Editing a nanobody against a bacterial copper chaperone

An arginine, long and positively charged, projected from a helix at this site, among leucine, isoleucine and histidine side chains. It belonged to the target, a copper chaperone from a Nitrospirota bacterium, and the binder was a nanobody of 122 residues. Every structure and every effect on binding described here was a computed estimate, and none was measured.

Target sequence: MKEDTLKIEGLHCGHCTALVKRSLEITKGVESAEVTLKSVKVAYDENLASREDLEAAITRFGYKVTSRRGHEPI

Starting nanobody: QVQLQESGGGLVQAGGSLRLSCAASGNTSRIAITGWYRQAPGKEREFVAGILESGITAYADSVKGRFTISRDNAKNTVYLQMNSLKPEDTAVYYCAVYVALSPYVPGLETYWGQGTQVTVSS

Structure prediction before any mutation:
């Protein structure tokens, strides 16, 4: 079980945070999510959910995750 | 196993209104989120509005204040009321459902409708 914090953009109301929270909660391997307008704190089983799975749960509603996947190429 | 059917699209003048319907059938008890998406020719599909099983709603910035998503649980139907339509709203509109993850069933289940065309003339 792991806990990560993701920075996010595009959320402008509390109802948008509820949408993202529910989307994460229905993602396989996610135990809990705390969502603000600027960030997501997610507890998850890293054997069941990847970083990409967590990001997809957010981006399917047009919001952005500001952390790059594989951002250390060099 | 959820089937979705959209209806209510059509041609309307700018400033007009349309109401889209998304009727759900099959195993609908585990639907956690119902969403409306749209895709204009040559563009990526984009989120428009969503409604949670709890009744909480969320909207894309481009439609906020003009569009209203609602649900009639007795009919298993979600609606998108579109007011103050602009030519930029022209697209095929799709409904989608996200089925709640079960600890006994692997993966997230997503189901899509066939789409309904909305055309807004200036």
């Amino acid at each position: 079980m792991k806990e990560d914090t993701l920075k996010i953009e595009g959320l402008h109301c509390g109802h948008c945070t509820a949408l993202v929270k529910r989307s994460l909660e229905i993602t396989k391997g996610v135990e809990s999510a705390e969502v603000t307008l600027k960030s997501v704190k997610v507890a998850y089983d890293e054997n069941l959910a990847s970083r990409e799975d967590l990001e997809a749960a957010i981006t399917r509603f047009g919001y952005k995750v500001t952390s790059r996947r594989g951002h250390e190429p060099i | 196993q959820v089937q979705l059917q959209e209806s209510g699209g059509g041609l309307v003048q700018a400033g007009g209104s349309l109401r889209l319907s998304c009727a759900a059938s099959g195993n609908t008890s585990r639907i956690a989120i119902t969403g409306w998406y749209r895709q204009a020719p040559g563009k990526e599909r984009e989120f428009v509005a969503g409604i949670l099983e709890s009744g909480i709603t969320a909207y894309a910035d481009s439609v906020k204040g003009r569009f209203t998503i609602s649900r009639d649980n007795a009919k298993n139907t979600v609606y998108l009321q579109m007011n103050s339509l602009k030519p930029e709203d022209t697209a095929v509109y799709y409904c989608a459902v996200y089925v709640a993850l079960s600890p006994y069933v692997p993966g997230l289940e997503t189901y899509w409708g066939q789409g309904t065309q909305v055309t807004v003339s200036s």

Residues were numbered sequentially along each chain, without an antibody numbering scheme. The nanobody's CDR2 loop lay along the target's His15, Ala18, Leu19 and Arg22, while CDR1, CDR3 and part of the framework covered the stretch from Leu19 to Ile26, along with Arg60 and Phe61. Each variant was made from the best design so far, the incumbent, and compared with it. Edited residues always belonged to the nanobody, and the residues they touched to the target.

1. The edit was valine 105 to leucine, at a CDR3 position with no steady target contact. With this edit, binding was likely to be comparable, and the starting design remained the incumbent. Leucine found no lasting partner either, so its extra carbon probably had nothing to bury itself against.

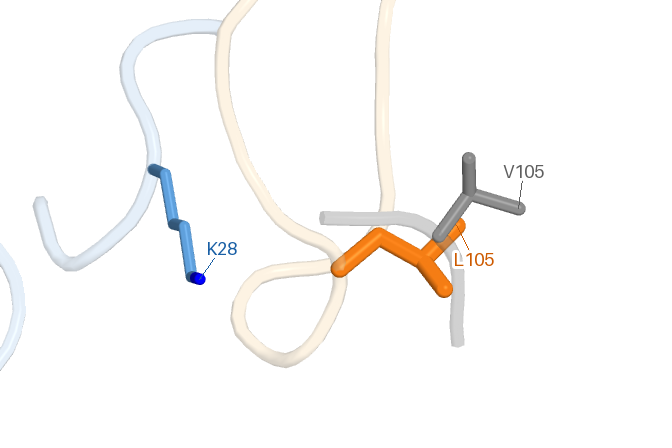
Valine 105 to leucine near the target's Lys28, with the old side chain gray, the new one orange and target residues blue. The close-ups each come from a single predicted structure, whose polar contacts are dashed; only those that persist from model to model count as bonds in the text.

2. Isoleucine 56, which rested against His15 and Ala18 from CDR2, was changed to leucine. The predicted call was worse. Leucine kept His15 but lost Ala18, and the nanobody's Glu53 lost its packing and salt bridge with Arg22. Moving the side chain's branch point may have unsettled the loop.

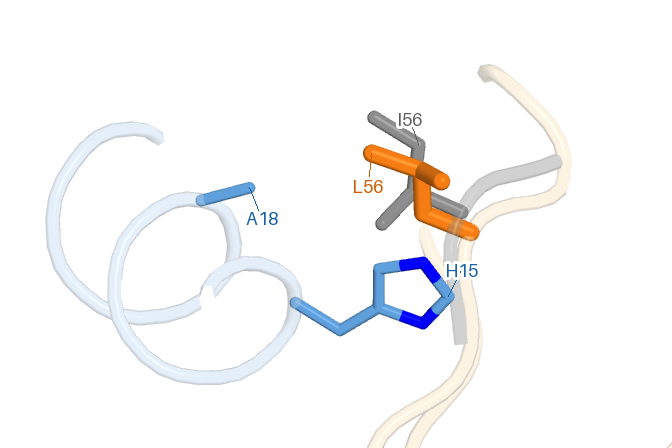
Isoleucine 56 to leucine, with the target's His15 and Ala18.

3. This variant combined threonine 57 to lysine, alanine 58 to serine and alanine 100 to tyrosine. Thr57 had hydrogen-bonded to His15 through its backbone, Ala58 had touched Cys16 and Leu19, and Ala100 had touched Ile26. Next to the incumbent, it was predicted to bind far worse. Lysine kept the backbone bond and tyrosine still met Ile26, but serine lost Cys16, and the nanobody's Glu53 stopped packing against Arg22. These modest shifts did not explain so large a drop.

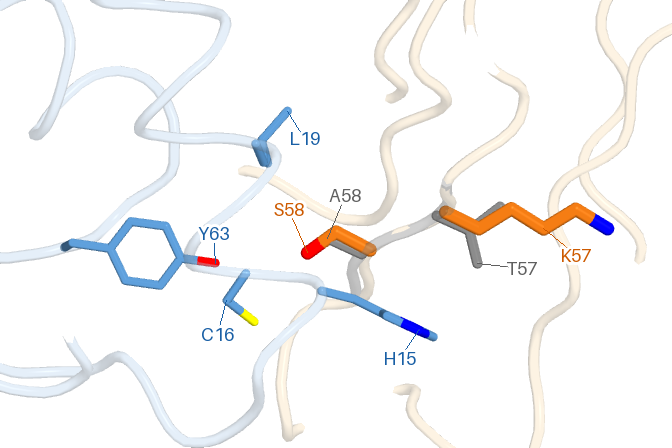
Alanine 58 to serine and threonine 57 to lysine, with the target's His15, Cys16, Leu19 and Tyr63.

4. Leucine 52, nestled among Ala18, Leu19 and Arg22 in the middle of the CDR2 contact, was changed to glutamine. Recognition of the target was expected to deteriorate sharply. Glutamine stayed against Arg22 and hydrogen-bonded to the backbone of Ala18, but gave up Leu19. The new bond apparently could not pay for placing a polar amide on a greasy patch.

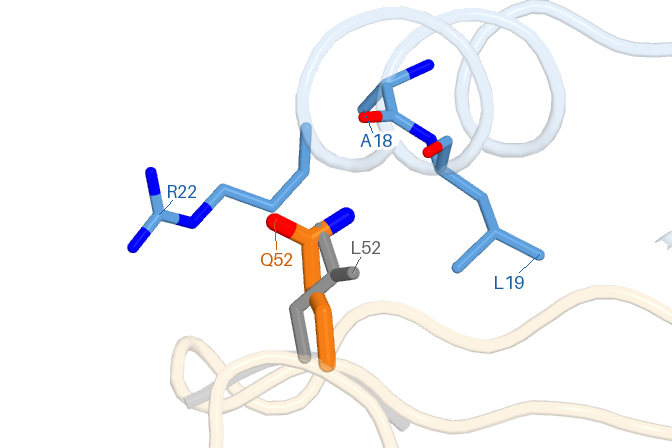
Leucine 52 to glutamine, with the target's Ala18, Leu19 and Arg22.

5. Glutamate 53 to threonine was paired with isoleucine 56 to leucine. The glutamate had lain against Arg22 and formed a salt bridge with it, and the isoleucine had touched His15 and Ala18. With both edits, binding was likely to be much poorer. Threonine made no steady contact, and leucine again held only His15. The drop exceeded that for Leu56 alone, suggesting that removing the acid beside Arg22 carried its own cost.

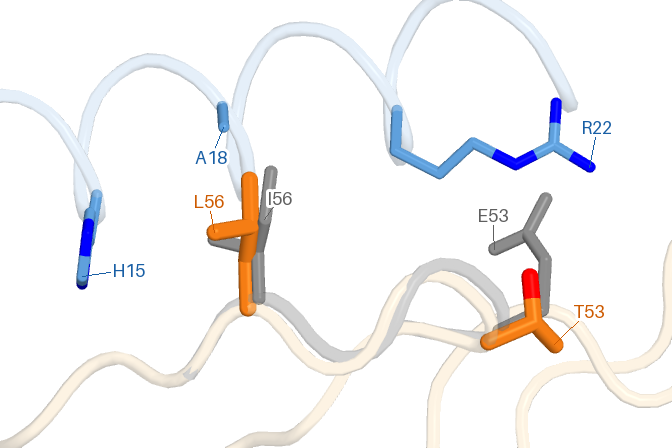
Glutamate 53 to threonine and isoleucine 56 to leucine, with the target's His15, Ala18 and Arg22.

6. Leucine 101, a CDR3 residue without a lasting hold on the target, became isoleucine. The computed call was no real difference. Isoleucine also stayed clear, so the target presumably had little means of telling the isomers apart.

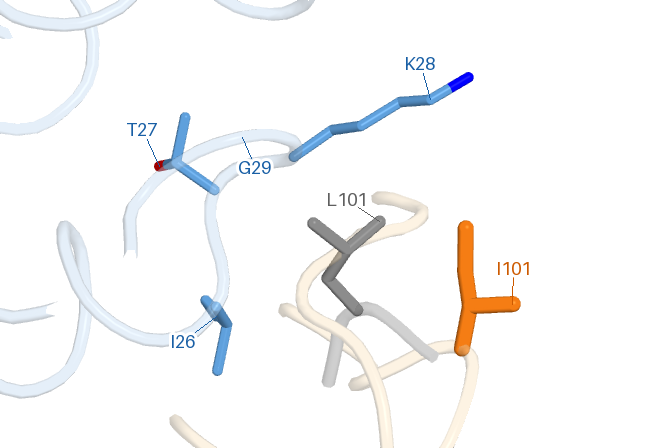
Leucine 101 to isoleucine, with the target's Ile26, Thr27, Lys28 and Gly29.

7. Leucine 52 to glutamate came with leucine 101 to phenylalanine. Leu52 had touched Ala18, Leu19 and Arg22, and Leu101 nothing steadily. Against the incumbent, this variant was modelled as binding worse. Glutamate touched only Leu19, forming no salt bridge with Arg22, and the nanobody's Thr57 lost its bond to His15. In CDR3, phenylalanine leaned on Lys28 and made a backbone-to-backbone hydrogen bond with Ile26, while Leu108 reached the target's Arg60. A charge on the greasy patch plausibly outweighed those gains, though the edits were not separated.

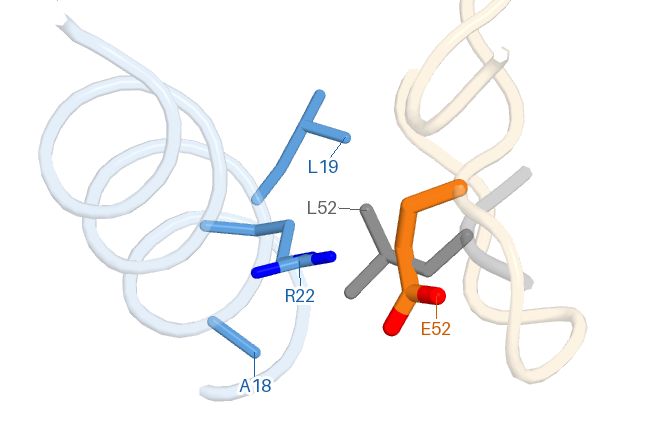
Leucine 52 to glutamate, with the target's Ala18, Leu19 and Arg22.

8. The edits were proline 106 to arginine, glycine 107 to proline and leucine 108 to alanine, all in CDR3. Pro106 and Gly107 had only grazed Lys28, while Leu108 had rested on Ile26. Recognition was expected to continue essentially unaltered. Arginine and proline likewise just brushed Lys28, and alanine still reached Ile26, although the nanobody's Glu53 lost its packing with Arg22. Position 108 seemed not to need leucine's full bulk.

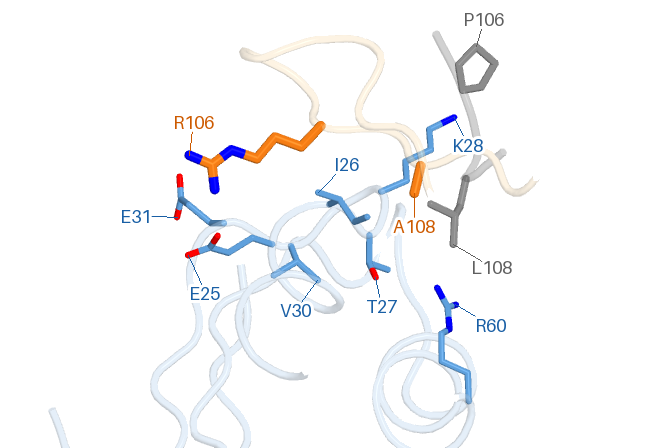
Leucine 108 to alanine and proline 106 to arginine, with target residues including Ile26, Thr27, Lys28 and Arg60.

9. Isoleucine 56 to leucine was joined by alanine 100 to serine and leucine 108 to serine. Ile56 had touched His15 and Ala18, and the other two had flanked Ile26. With these edits, binding was likely to be comparable. Leu56 again lacked Ala18 and Ser100 hardly reached Ile26, but Ser108 sat against Ile26 and hydrogen-bonded to its backbone through both side chain and main chain. Those bonds may have offset the cost seen earlier for Leu56.

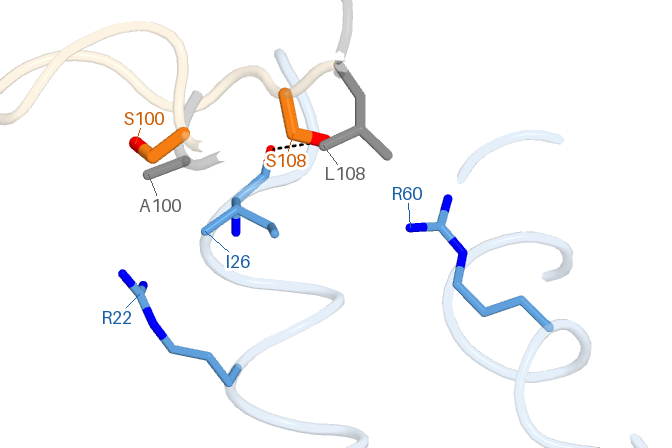
Leucine 108 to serine and alanine 100 to serine, with the target's Arg22, Ile26 and Arg60.

10. Leucine 52 to isoleucine was combined with glutamate 53 to aspartate. The leucine had touched Ala18, Leu19 and Arg22, and the glutamate had paired with Arg22. The predicted call was better, and this variant became the incumbent. The contacts were unchanged, salt bridge included, so they did not account for the gain. A stiffer hydrophobic side chain and a shorter acid may have made the same fit with less ordering, but neither edit was tried alone.

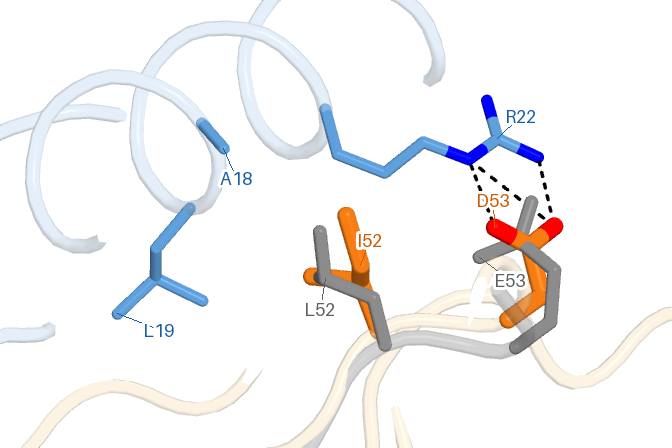
Leucine 52 to isoleucine and glutamate 53 to aspartate, with the target's Ala18, Leu19 and Arg22.

11. Alanine 32 to glutamine in CDR1 came with leucine 108 to glycine in CDR3. Both old residues had touched Ile26. Next to the new incumbent, the variant was predicted to bind far worse. Glutamine still met Ile26, while glycine lost steady contact. The nanobody's Ile33, Tyr98 and Pro106 closed on Ile26, but Ile33 let go of Leu19 and Arg22, and framework Phe47 left Leu19. Added bulk on one side and a gap on the other may have tipped the nanobody away from Leu19.

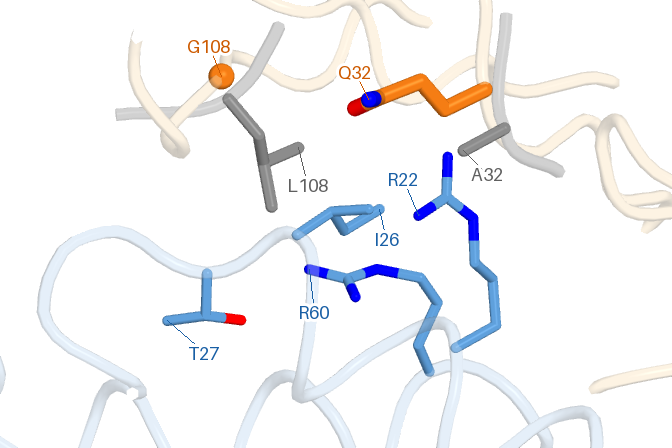
Alanine 32 to glutamine and leucine 108 to glycine, with the target's Arg22, Ile26, Thr27 and Arg60.

12. Isoleucine 33, which spanned Leu19, Arg22, Ser23 and Phe61 from CDR1, was changed to leucine. Recognition was expected to deteriorate greatly. Leucine retained Leu19 and Phe61 but lost Arg22 and Ser23, and the nanobody's Tyr98 came away from Phe61. Since the isomers are about equally hydrophobic, this central position appeared to depend on shape, particularly isoleucine's branch next to the backbone.

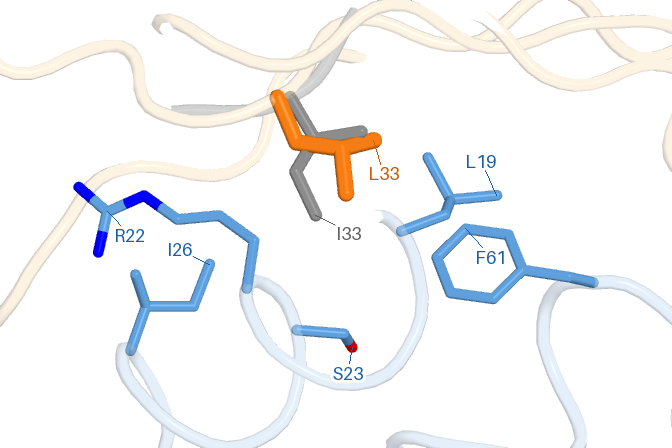
Isoleucine 33 to leucine, with the target's Leu19, Arg22, Ser23, Ile26 and Phe61.

13. Aspartate 53 to serine was paired with threonine 57 to asparagine. The aspartate had held the salt bridge to Arg22, and the threonine the backbone bond to His15. With these edits, binding was likely to be poorer. Asparagine preserved the backbone bond, whereas serine made no steady contact. The missing charge pair was the likelier cause, echoing the earlier threonine at 53.

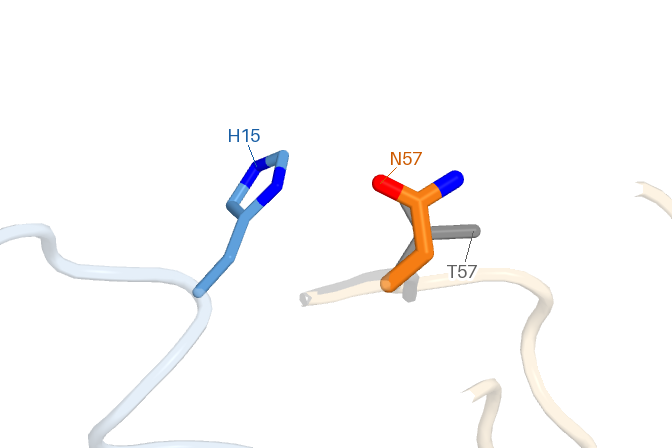
Threonine 57 to asparagine, with the target's His15.

14. The edits were threonine 57 to proline, valine 99 to leucine and proline 106 to arginine. Thr57 had bonded to His15, Val99 had lacked a steady partner, and Pro106 lay against Lys28 in this incumbent. The computed call was better, and all three edits were carried forward. Proline kept the backbone bond, leucine skimmed Ile26, and arginine formed a salt bridge with the target's own Asp53. The nanobody's Ile33 also gained Ile26, and its Gly107 made a backbone-to-backbone bond with Lys28. The salt bridge plausibly anchored CDR3, but Arg106 had formed none in variant 8, so its neighbors probably mattered too.

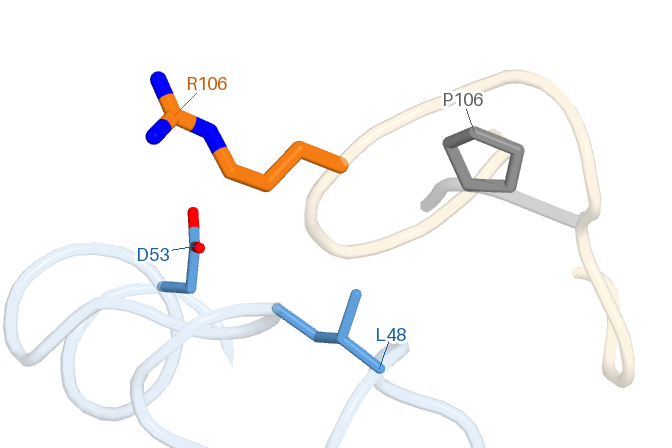
Proline 106 to arginine, with the target's Leu48 and Asp53 and the old binder laid onto the new pose.

15. This variant combined isoleucine 56 to histidine, alanine 58 to proline and tyrosine 59 to phenylalanine. The old residues had touched His15 and Ala18, rested on Leu19, and brushed Cys16, respectively. Compared with the incumbent, it was predicted to bind worse. Histidine and proline made no steady contact, although phenylalanine reached His15. Hydrogen bonds disappeared from the nanobody's Pro57 to His15, its Asp61 to His12, and its Gly107 to Lys28. Consecutive prolines may have bent CDR2 away from the helix, though no single edit could be blamed.

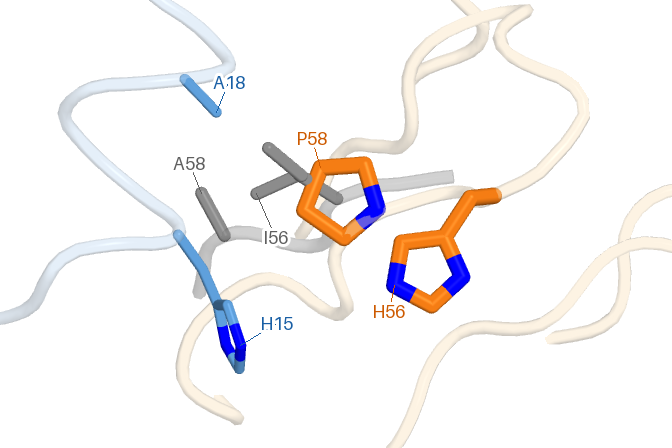
Alanine 58 to proline and isoleucine 56 to histidine, with the target's His15 and Ala18 and the old binder laid onto the new pose.

16. Leucine 108, by then touching both Ile26 and Arg60, was changed to valine. Recognition was expected to improve, and the variant took over as incumbent. Valine kept those partners and added Thr27. Its shorter, branched side chain probably let the loop settle closer to the end of the helix.

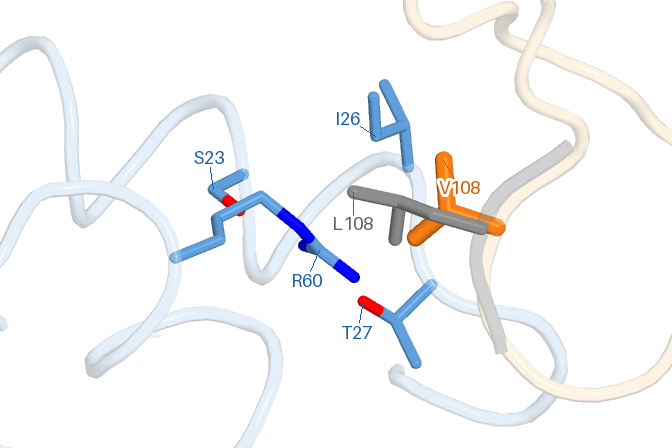
Leucine 108 to valine, with the target's Ser23, Ile26, Thr27 and Arg60.

17. Alanine 32 to glutamine came with glycine 107 to lysine and valine 108 to asparagine. Ala32 had touched Ile26, Gly107 had bonded to the backbone of Lys28, and Val108 had met Ile26, Thr27 and Arg60. With these edits, binding was likely to be poorer. Glutamine kept Ile26 and hydrogen-bonded to Arg22, lysine only grazed Lys28, and asparagine traded valine's packing for a bond to the Lys28 backbone. Among other shifts, the nanobody's Ala100 left Ile26, and its Arg106 exchanged the salt bridge to the target's Asp53 for a backbone bond to Lys28. The new polar contacts seemingly fell short of replacing the packing and charge pair.

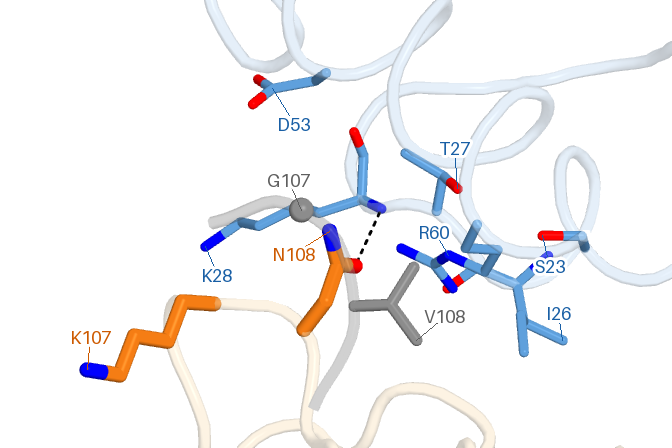
Valine 108 to asparagine and glycine 107 to lysine, with target residues including Ile26, Thr27, Lys28, Asp53 and Arg60.

18. Isoleucine 52 to tryptophan was paired with alanine 58 to phenylalanine. The isoleucine had been touching Leu19 and Arg22, and the alanine Leu19. The predicted call was far worse. Both rings kept these partners, phenylalanine added Phe61, and the nanobody's Leu101 gained packing and a backbone bond with Ile26. However, its Ile33 lost Leu19, Arg22 and Ser23. The large rings had probably crowded that central residue off the helix.

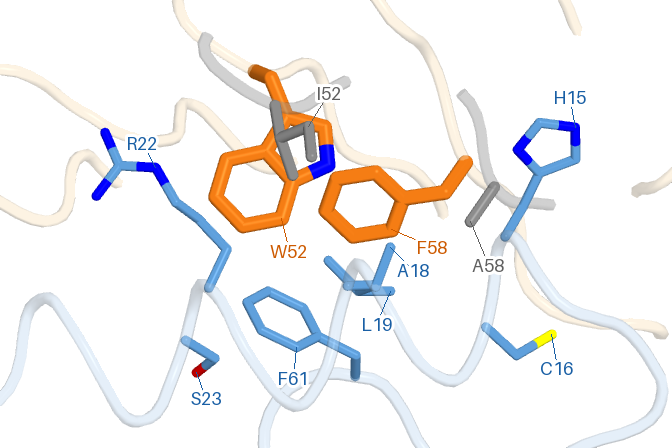
Isoleucine 52 to tryptophan and alanine 58 to phenylalanine, with target residues including Leu19, Arg22, Ser23 and Phe61.

19. Tyrosine 104, a CDR3 residue that only skimmed Lys28, was changed to arginine. Next to the incumbent, the variant was modelled as binding about equally well, and the edit was not kept. Arginine also just brushed Lys28, so the position was probably too peripheral for its charge to matter.

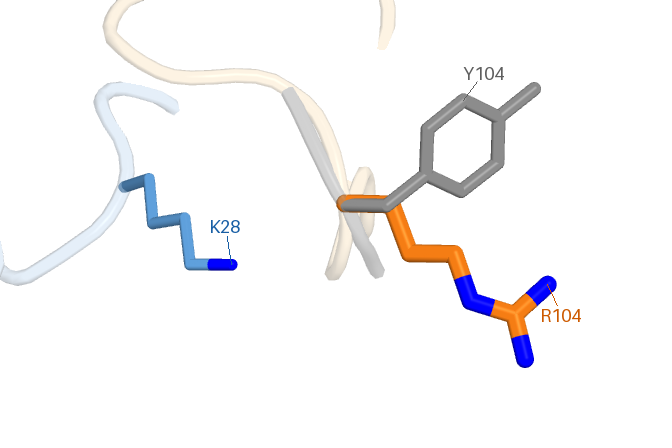
Tyrosine 104 to arginine, with the target's Lys28.

The best design overall was variant 16, which differed from the start by Ile52, Asp53, Pro57, Leu99, Arg106 and Val108. It was predicted to bind far better than the starting nanobody, and its interface was modelled with confidence.

Final nanobody: QVQLQESGGGLVQAGGSLRLSCAASGNTSRIAITGWYRQAPGKEREFVAGIIDSGIPAYADSVKGRFTISRDNAKNTVYLQMNSLKPEDTAVYYCAVYLALSPYVRGVETYWGQGTQVTVSS

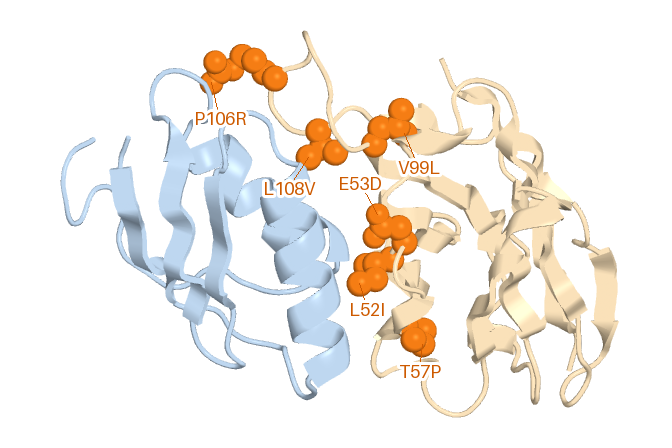
The final complex, with the target pale blue, the nanobody pale orange and the side chains that differ from the start as orange spheres.

The predictions favored a close, medium-sized hydrophobic fit around the target's Leu19 and Arg22. On the nanobody, that meant isoleucine at 33, an aliphatic side chain at 52, isoleucine at 56 against His15 and Ala18, and a small alanine at 58. Around the target's Ile26, they favored valine at 108, with alanines retained at 32 and 100. The nanobody's Tyr37, Phe47 and Tyr98 covered the target's Arg60 and Phe61, but were never varied.

At the rim, the favored designs paired charges: an acid at nanobody position 53 for the target's Arg22 and, in a suitable loop, arginine at 106 for the target's Asp53. Position 57 bonded to His15 through its backbone and kept that bond with several side chains, while conservative swaps at 101 and 105 and a charge at 104 made little difference. The predictions argued against polar or charged groups at 52, large rings at 52 and 58 together, leucine at 33, loss of the acid at 53, and edit combinations that pulled the nanobody off Leu19, even when they added contacts elsewhere.